Tuning a nanobody against a Caldilineaceae carrier domain

The target is a carrier domain-containing protein from a Caldilineaceae bacterium.

Target sequence: MATKDEISQVVLTTLAEKLDEWTIDHGELTLQTRLINELGLSSIDVVHVLMSINMQLNERLQYGNFMVTEQHKDDVPVEAIVDYIVTSLNEGEDAFLAA

The binder is a nanobody, numbered sequentially along its chain.

Starting sequence: QVQLVESGGGSVQAGGSLRLSCAASGVTGILVEEGWFRQAPGKQREFVAAILVSNGAAYYADSVKGRFTITRDNAKNTMYLQMDSLKPEDTAVYYCNAVVLEGFLKLKDYWGQGTQVTVSS

All structures and outcomes here are computed, with each change judged from a predicted interface and nothing measured.

The starting design, our first lead, lays CDR3 residues L101, F104, L105 and L107 over a largely helical surface that includes target I36, S43, V47, M67 and Q71. CDR1 and CDR2 cover target V47, M51 and M55. Binder E33, F37, F47 and N97 gather around R60, in a target loop.

Mutant 1. L107D and D109G alter CDR3, where L107 packs against target V47 and M67, and D109 against target Q62. Predicted affinity is severely compromised. The model finds no reliable pose, plausibly because aspartate puts a charge on a greasy patch, though the glycine may contribute.

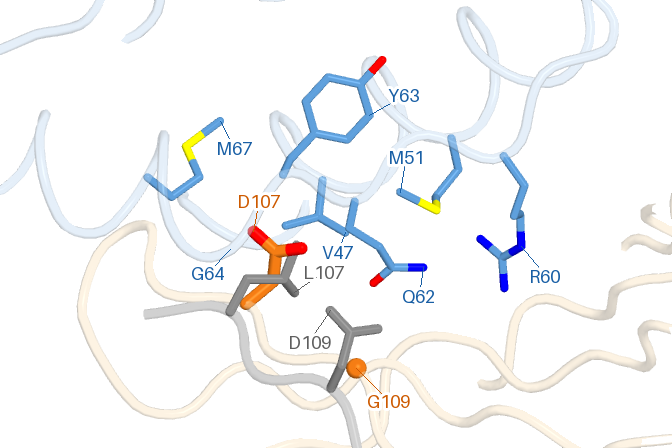
L107D and D109G near target V47, Q62 and M67, with old side chains gray, new ones orange and target residues blue. Each close-up shows one of several predicted models, with close polar atoms joined by dashes; a bond that most other predictions lack is treated as absent in the text.

Mutant 2. G103F replaces a CDR3 glycine that grazes target S43, and D109N neutralizes the residue beside target Q62. The binder is now expected to bind far less readily. No dependable pose emerges. The loop may need glycine's flexibility, but the two effects cannot be separated.

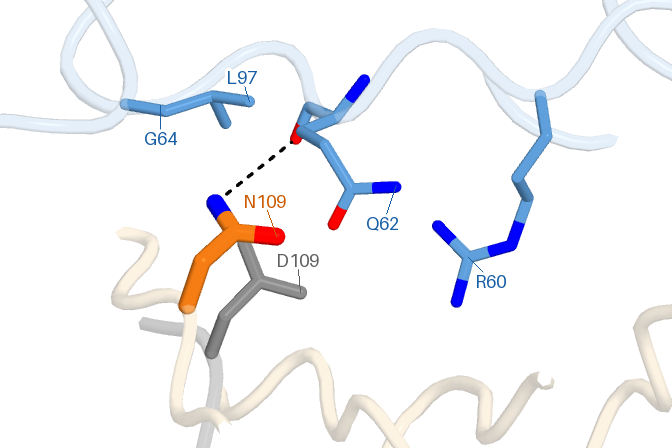
D109N with target R60, Q62 and G64.

Mutant 3. N97D changes a CDR3 residue hydrogen-bonded to target R60, while K106G removes a lysine that only brushes target Q71. Once both are made, the predicted interaction is strengthened, and this becomes the current lead. D97 forms a salt bridge with target R60 and a hydrogen bond to target Q62, and binder E33 and A50 gain packing against the arginine. Charge pairing is the likely benefit, although G106, still scarcely in contact, could help shape the loop.

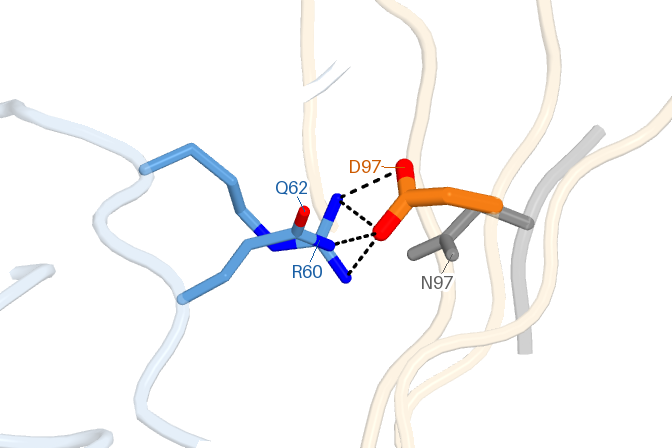
N97D with target R60 and Q62.

Mutant 4. G35L enlarges a CDR1 position at the edge of target R60, and Y59F removes the hydroxyl from a CDR2 ring lying on target N54 and M55. Engineered into the current lead, the pair greatly loosens predicted binding. F59 keeps only target M55, and binder E33 and F37 lose their packing on target R60. Leucine may disturb the arginine's surroundings, or the hydroxyl may matter.

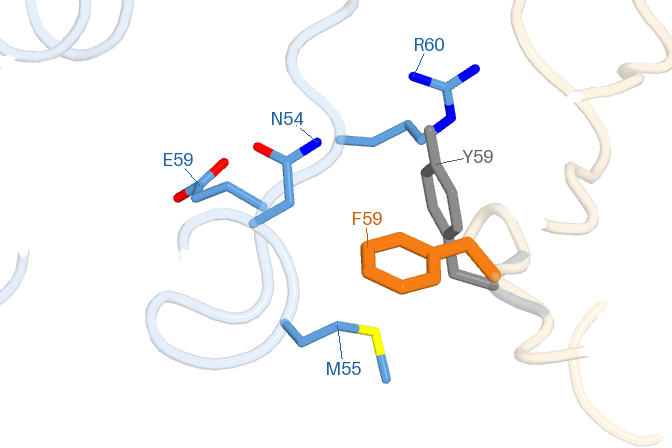
Y59F with target N54, M55 and R60, the old binder laid onto the new pose.

Mutant 5. V32M lengthens a CDR1 side chain resting on target V47, and A58T changes a CDR2 residue with no steady contact. In the prediction, this binder outperforms the current lead and replaces it. M32 reaches target H48 as well as V47, while T58 just skims target M55. Binder L52 gains target M55, and Y59 gains target R60. Flexible methionine may cover the helix better, though neither swap is tested alone.

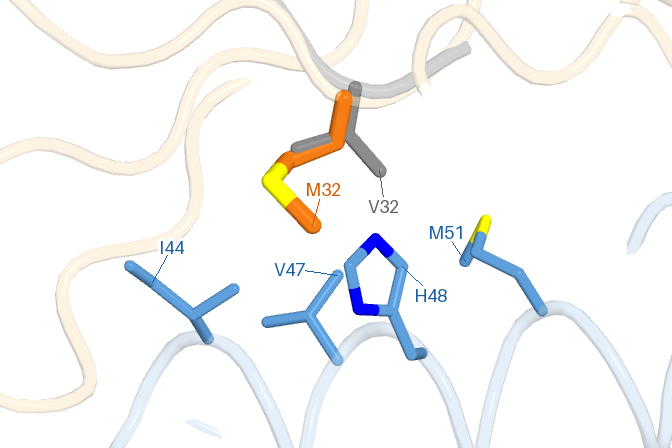
V32M with target I44, V47, H48 and M51.

Mutant 6. D97E lengthens the acid paired with target R60, and L107P replaces the leucine on target V47, Y63 and M67. For this variant, predicted affinity falls steeply. There is no credible pose to inspect. Proline could both remove packing and constrain CDR3, so glutamate's own effect stays unknown.

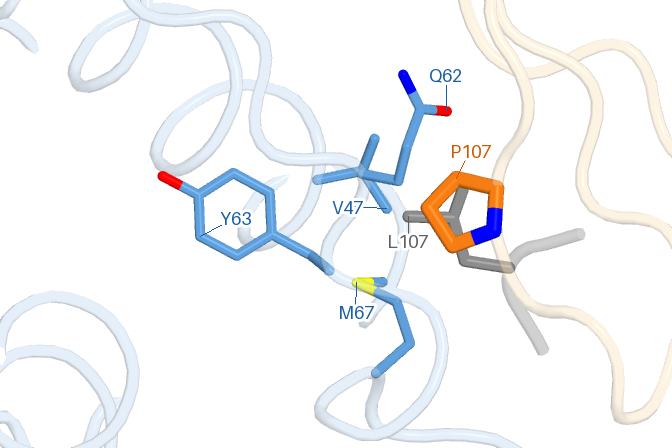
L107P with target V47, Y63 and M67.

Mutant 7. F104T and L105R change neighbors in CDR3. F104 contacts target I36, Q71 and D74, while L105 nestles among target I36, S43, V46, M67, Q71 and V76. Modelled affinity is badly compromised. The model cannot place the binder with confidence, probably because two hydrophobic anchors become polar at once.

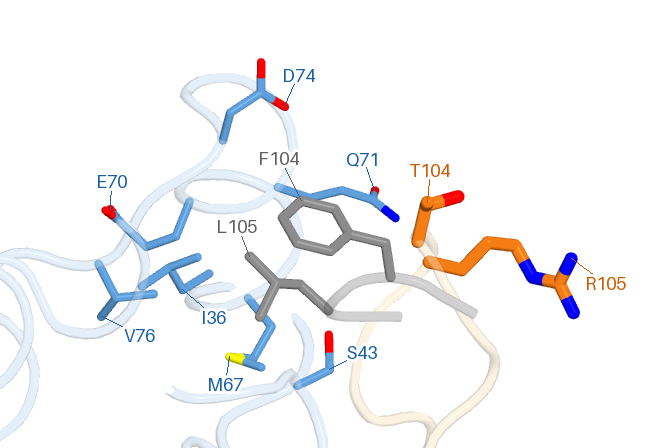
F104T and L105R near target I36, M67 and Q71, the variant laid onto the earlier design's pose.

Mutant 8. Y59E replaces the ring on target N54, M55 and R60, and L101M changes the CDR3 leucine on target S43, I44 and V47. The binder is predicted to engage much less readily. Its placement is uncertain. Although glutamate might seem suited to a nearby arginine, it gives up a broad packing surface, which may be the greater cost.

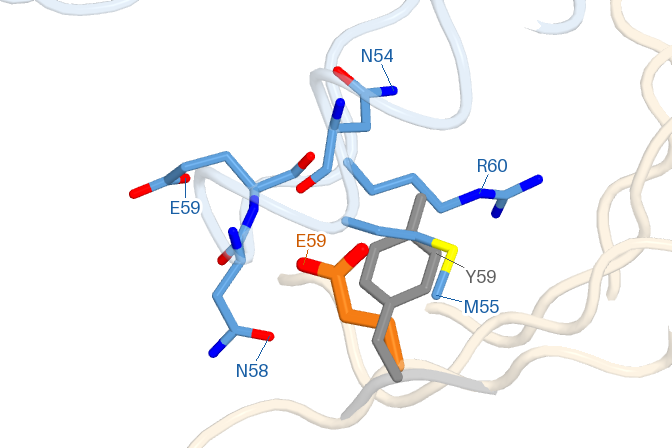
Y59E near target N54, M55 and R60, the variant laid onto the earlier design's pose.

Mutant 9. S54T adds a methyl group in CDR2, at the fringe of target H48, and G106N changes the glycine that brushes target Q71. With these swaps, the predicted interaction is roughly preserved, and the current lead stays. T54 packs against and hydrogen-bonds to target H48, while N106 has no steady partner. Binder Y59 loses target R60 and L105 loses target V46, so gains and losses may cancel.

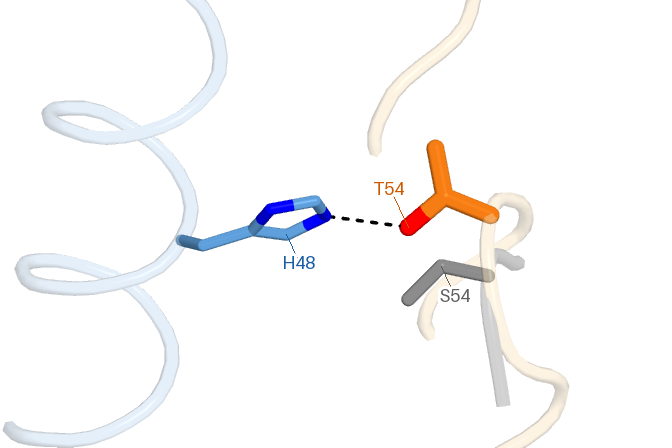
S54T with target H48.

Mutant 10. L101F enlarges the residue on target S43, I44 and V47, and D109S shortens the one on target Q62. Built into the current lead, they sharply loosen modelled binding. F101 keeps the same partners and S109 hydrogen-bonds to target Q62, but binder F104 loses target I36 and its backbone hydrogen bond to target Q71. The larger ring may shift CDR3, at a cost that new contacts by binder M32 and Y59 do not repay.

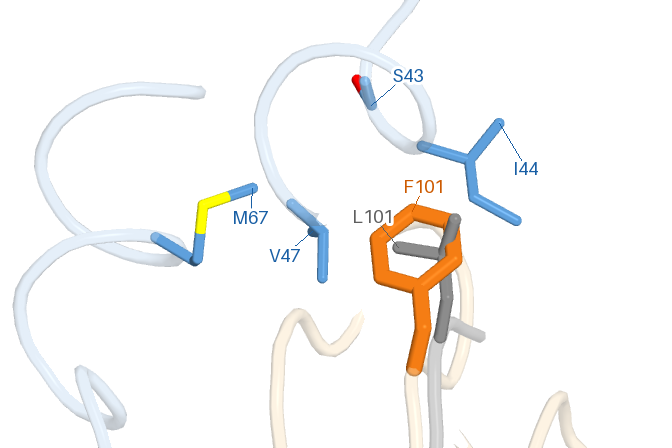
L101F with target S43, I44, V47 and M67.

Mutant 11. I30T makes a CDR1 contact with target I44 more polar, and Y59E again replaces the ring on target N54, M55 and R60. The binder is predicted to underperform the current lead by a wide margin. No trustworthy pose results. Two large losses now share Y59E, which casts suspicion on it without clearing either partner swap.

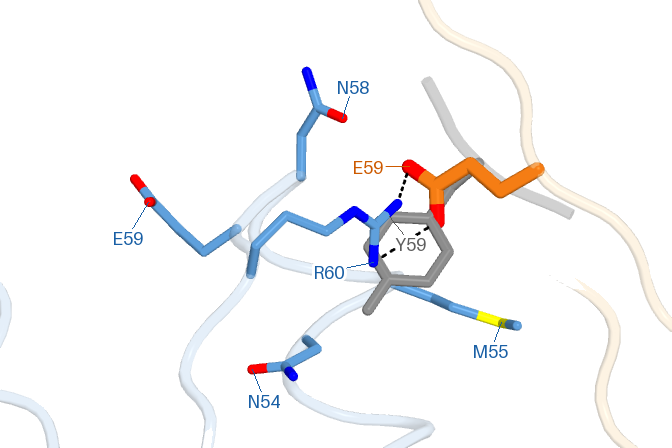
Y59E with target N54, M55, N58 and R60.

Mutant 12. L52I reshapes a CDR2 side chain on target M51 and M55, and V99W enlarges a CDR3 residue that hardly reaches target R60. Predicted affinity rises, making this the current lead. I52 keeps both methionines. W99 spreads across target M51, R60, Q62 and Y63 and hydrogen-bonds to Q62, while binder D109 trades packing for a hydrogen bond to that same glutamine. Tryptophan plausibly fills unused space, though isoleucine may share the credit.

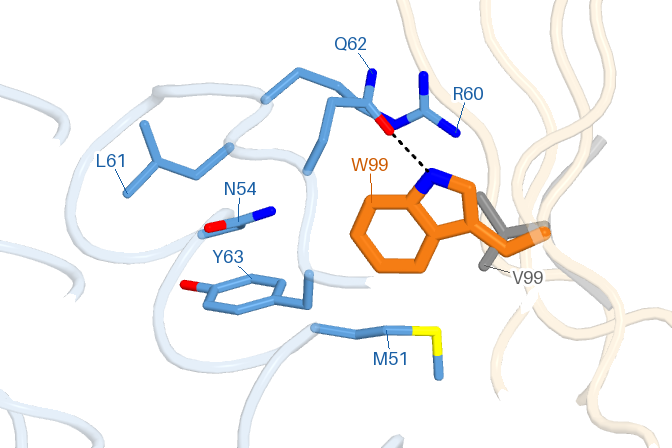
V99W with target M51, R60, Q62 and Y63.

Mutant 13. G103S changes the glycine near target S43. L105F enlarges the leucine seated among target I36, V46, M67 and V76, whose backbone hydrogen-bonds to target S43. Predicted affinity is compromised. S103 adds little contact, while F105 loses target V46, V76 and that hydrogen bond, and binder F104 loses its bond to target Q71. The ring seems to fit this hollow less well than leucine.

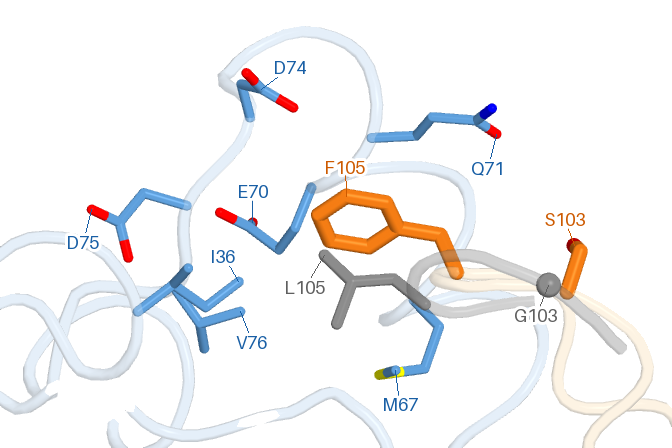
L105F with target I36, M67, E70, Q71 and D74.

Mutant 14. W99N removes the ring spanning target M51, R60, Q62 and Y63, and V100I alters a CDR3 residue without a steady contact. The binder is expected to bind about as before, so the current lead is kept. N99 hydrogen-bonds to target R60 and Q62, and I100 still has no partner. Binder D109 and W111 pack on target Q62, and D109 bonds to the backbone of target G64. Polar contacts apparently can stand in for tryptophan's bulk.

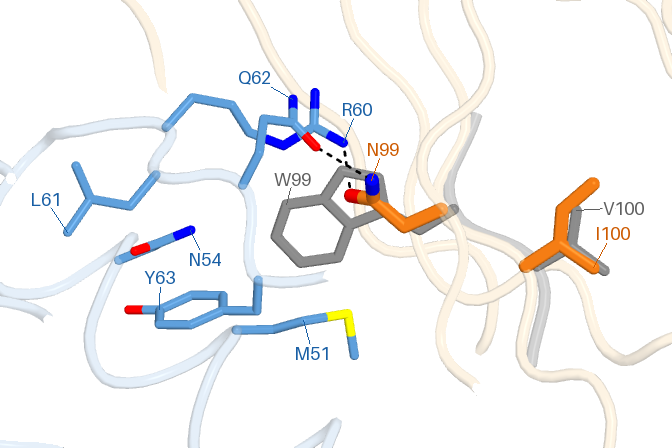
W99N and V100I near target M51, R60, Q62 and Y63.

Mutant 15. G35S adds a small side chain near target R60, and L105P replaces the leucine in the hollow by target V46 and M67. Once they are made, the modelled interaction is deeply undermined. S35 remains marginal, P105 merely grazes target M67, V68 and Q71, and binder F104 loses target I36 and D74. Proline lacks both leucine's reach and a backbone NH, which likely unseats the loop.

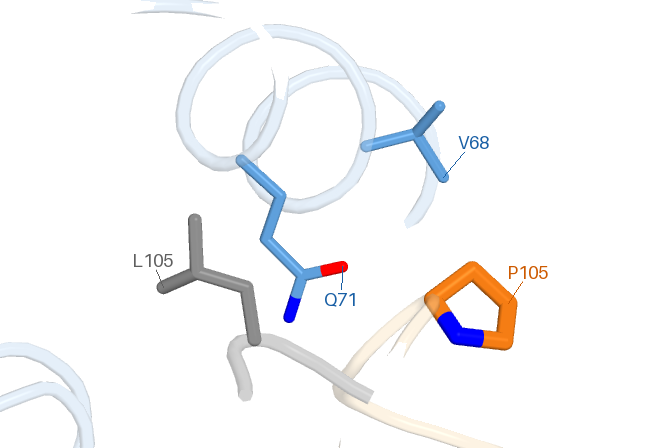
L105P with target V68 and Q71, the old binder laid onto the new pose.

Mutant 16. L105D puts an acid in that same hollow, and L107Y enlarges the leucine on target V47 and M67. Introduced into the current lead, they drastically loosen predicted binding. The model settles on no convincing pose. Burying a charge is probably costly, and tyrosine may add crowding.

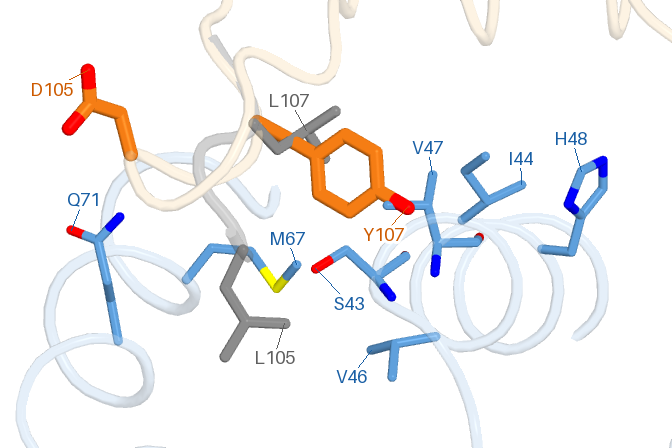
L105D and L107Y near target V46, V47 and M67, the variant laid onto the earlier design's pose.

Mutant 17. M32V restores valine where methionine covers target V47, H48 and M51. F104H replaces the ring on target I36 and D74, whose backbone bonds to target Q71. In the model, the binder falls far short of the current lead. V32 loses target H48, H104 exchanges its old contacts for a hydrogen bond to target S43, and binder I30 leaves target I44. Lost packing at either site could be responsible.

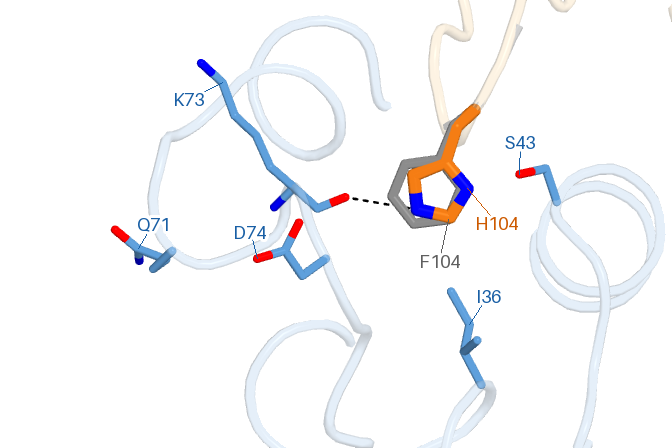
F104H with target I36, S43, Q71 and D74.

The best design is mutant 12, carrying V32M, L52I, A58T, N97D, V99W and K106G. Its interface is modelled with confidence, and it is predicted to bind far better than the start.

Final sequence: QVQLVESGGGSVQAGGSLRLSCAASGVTGILMEEGWFRQAPGKQREFVAAIIVSNGATYYADSVKGRFTITRDNAKNTMYLQMDSLKPEDTAVYYCDAWVLEGFLGLKDYWGQGTQVTVSS

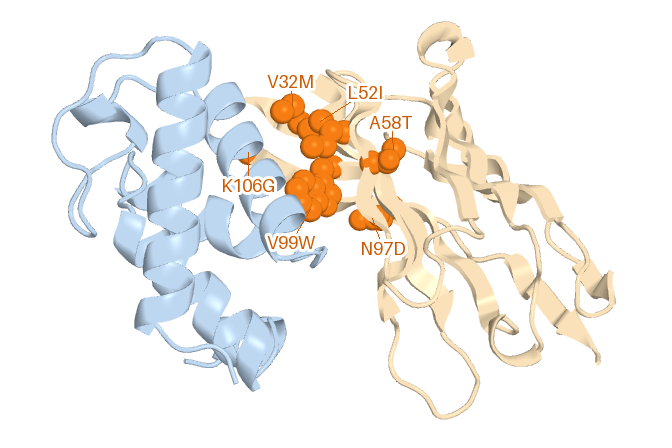
The final complex, with the target pale blue, the binder pale orange and side chains that differ from the start as orange spheres.

The predictions favor a hydrophobic CDR3 on this target: leucine at binder 105 in the hollow by target V46, M67 and V76, phenylalanine at 104 on target I36, and leucines at 101 and 107 on target V47. Along target V47 to M55, they favor methionine at binder 32, an aliphatic residue at 52 and tyrosine at 59. Target R60 and Q62 suit acids at binder 33 and 97, with either tryptophan's packing or asparagine's hydrogen bonds at 99.

The predictions argue against charges, prolines or larger rings in place of the CDR3 leucines, and against polar replacements for binder F104 or Y59. Keeping binder G35, G103 and D109 is also the cautious choice, though every swap came with a partner, so these preferences remain inferences.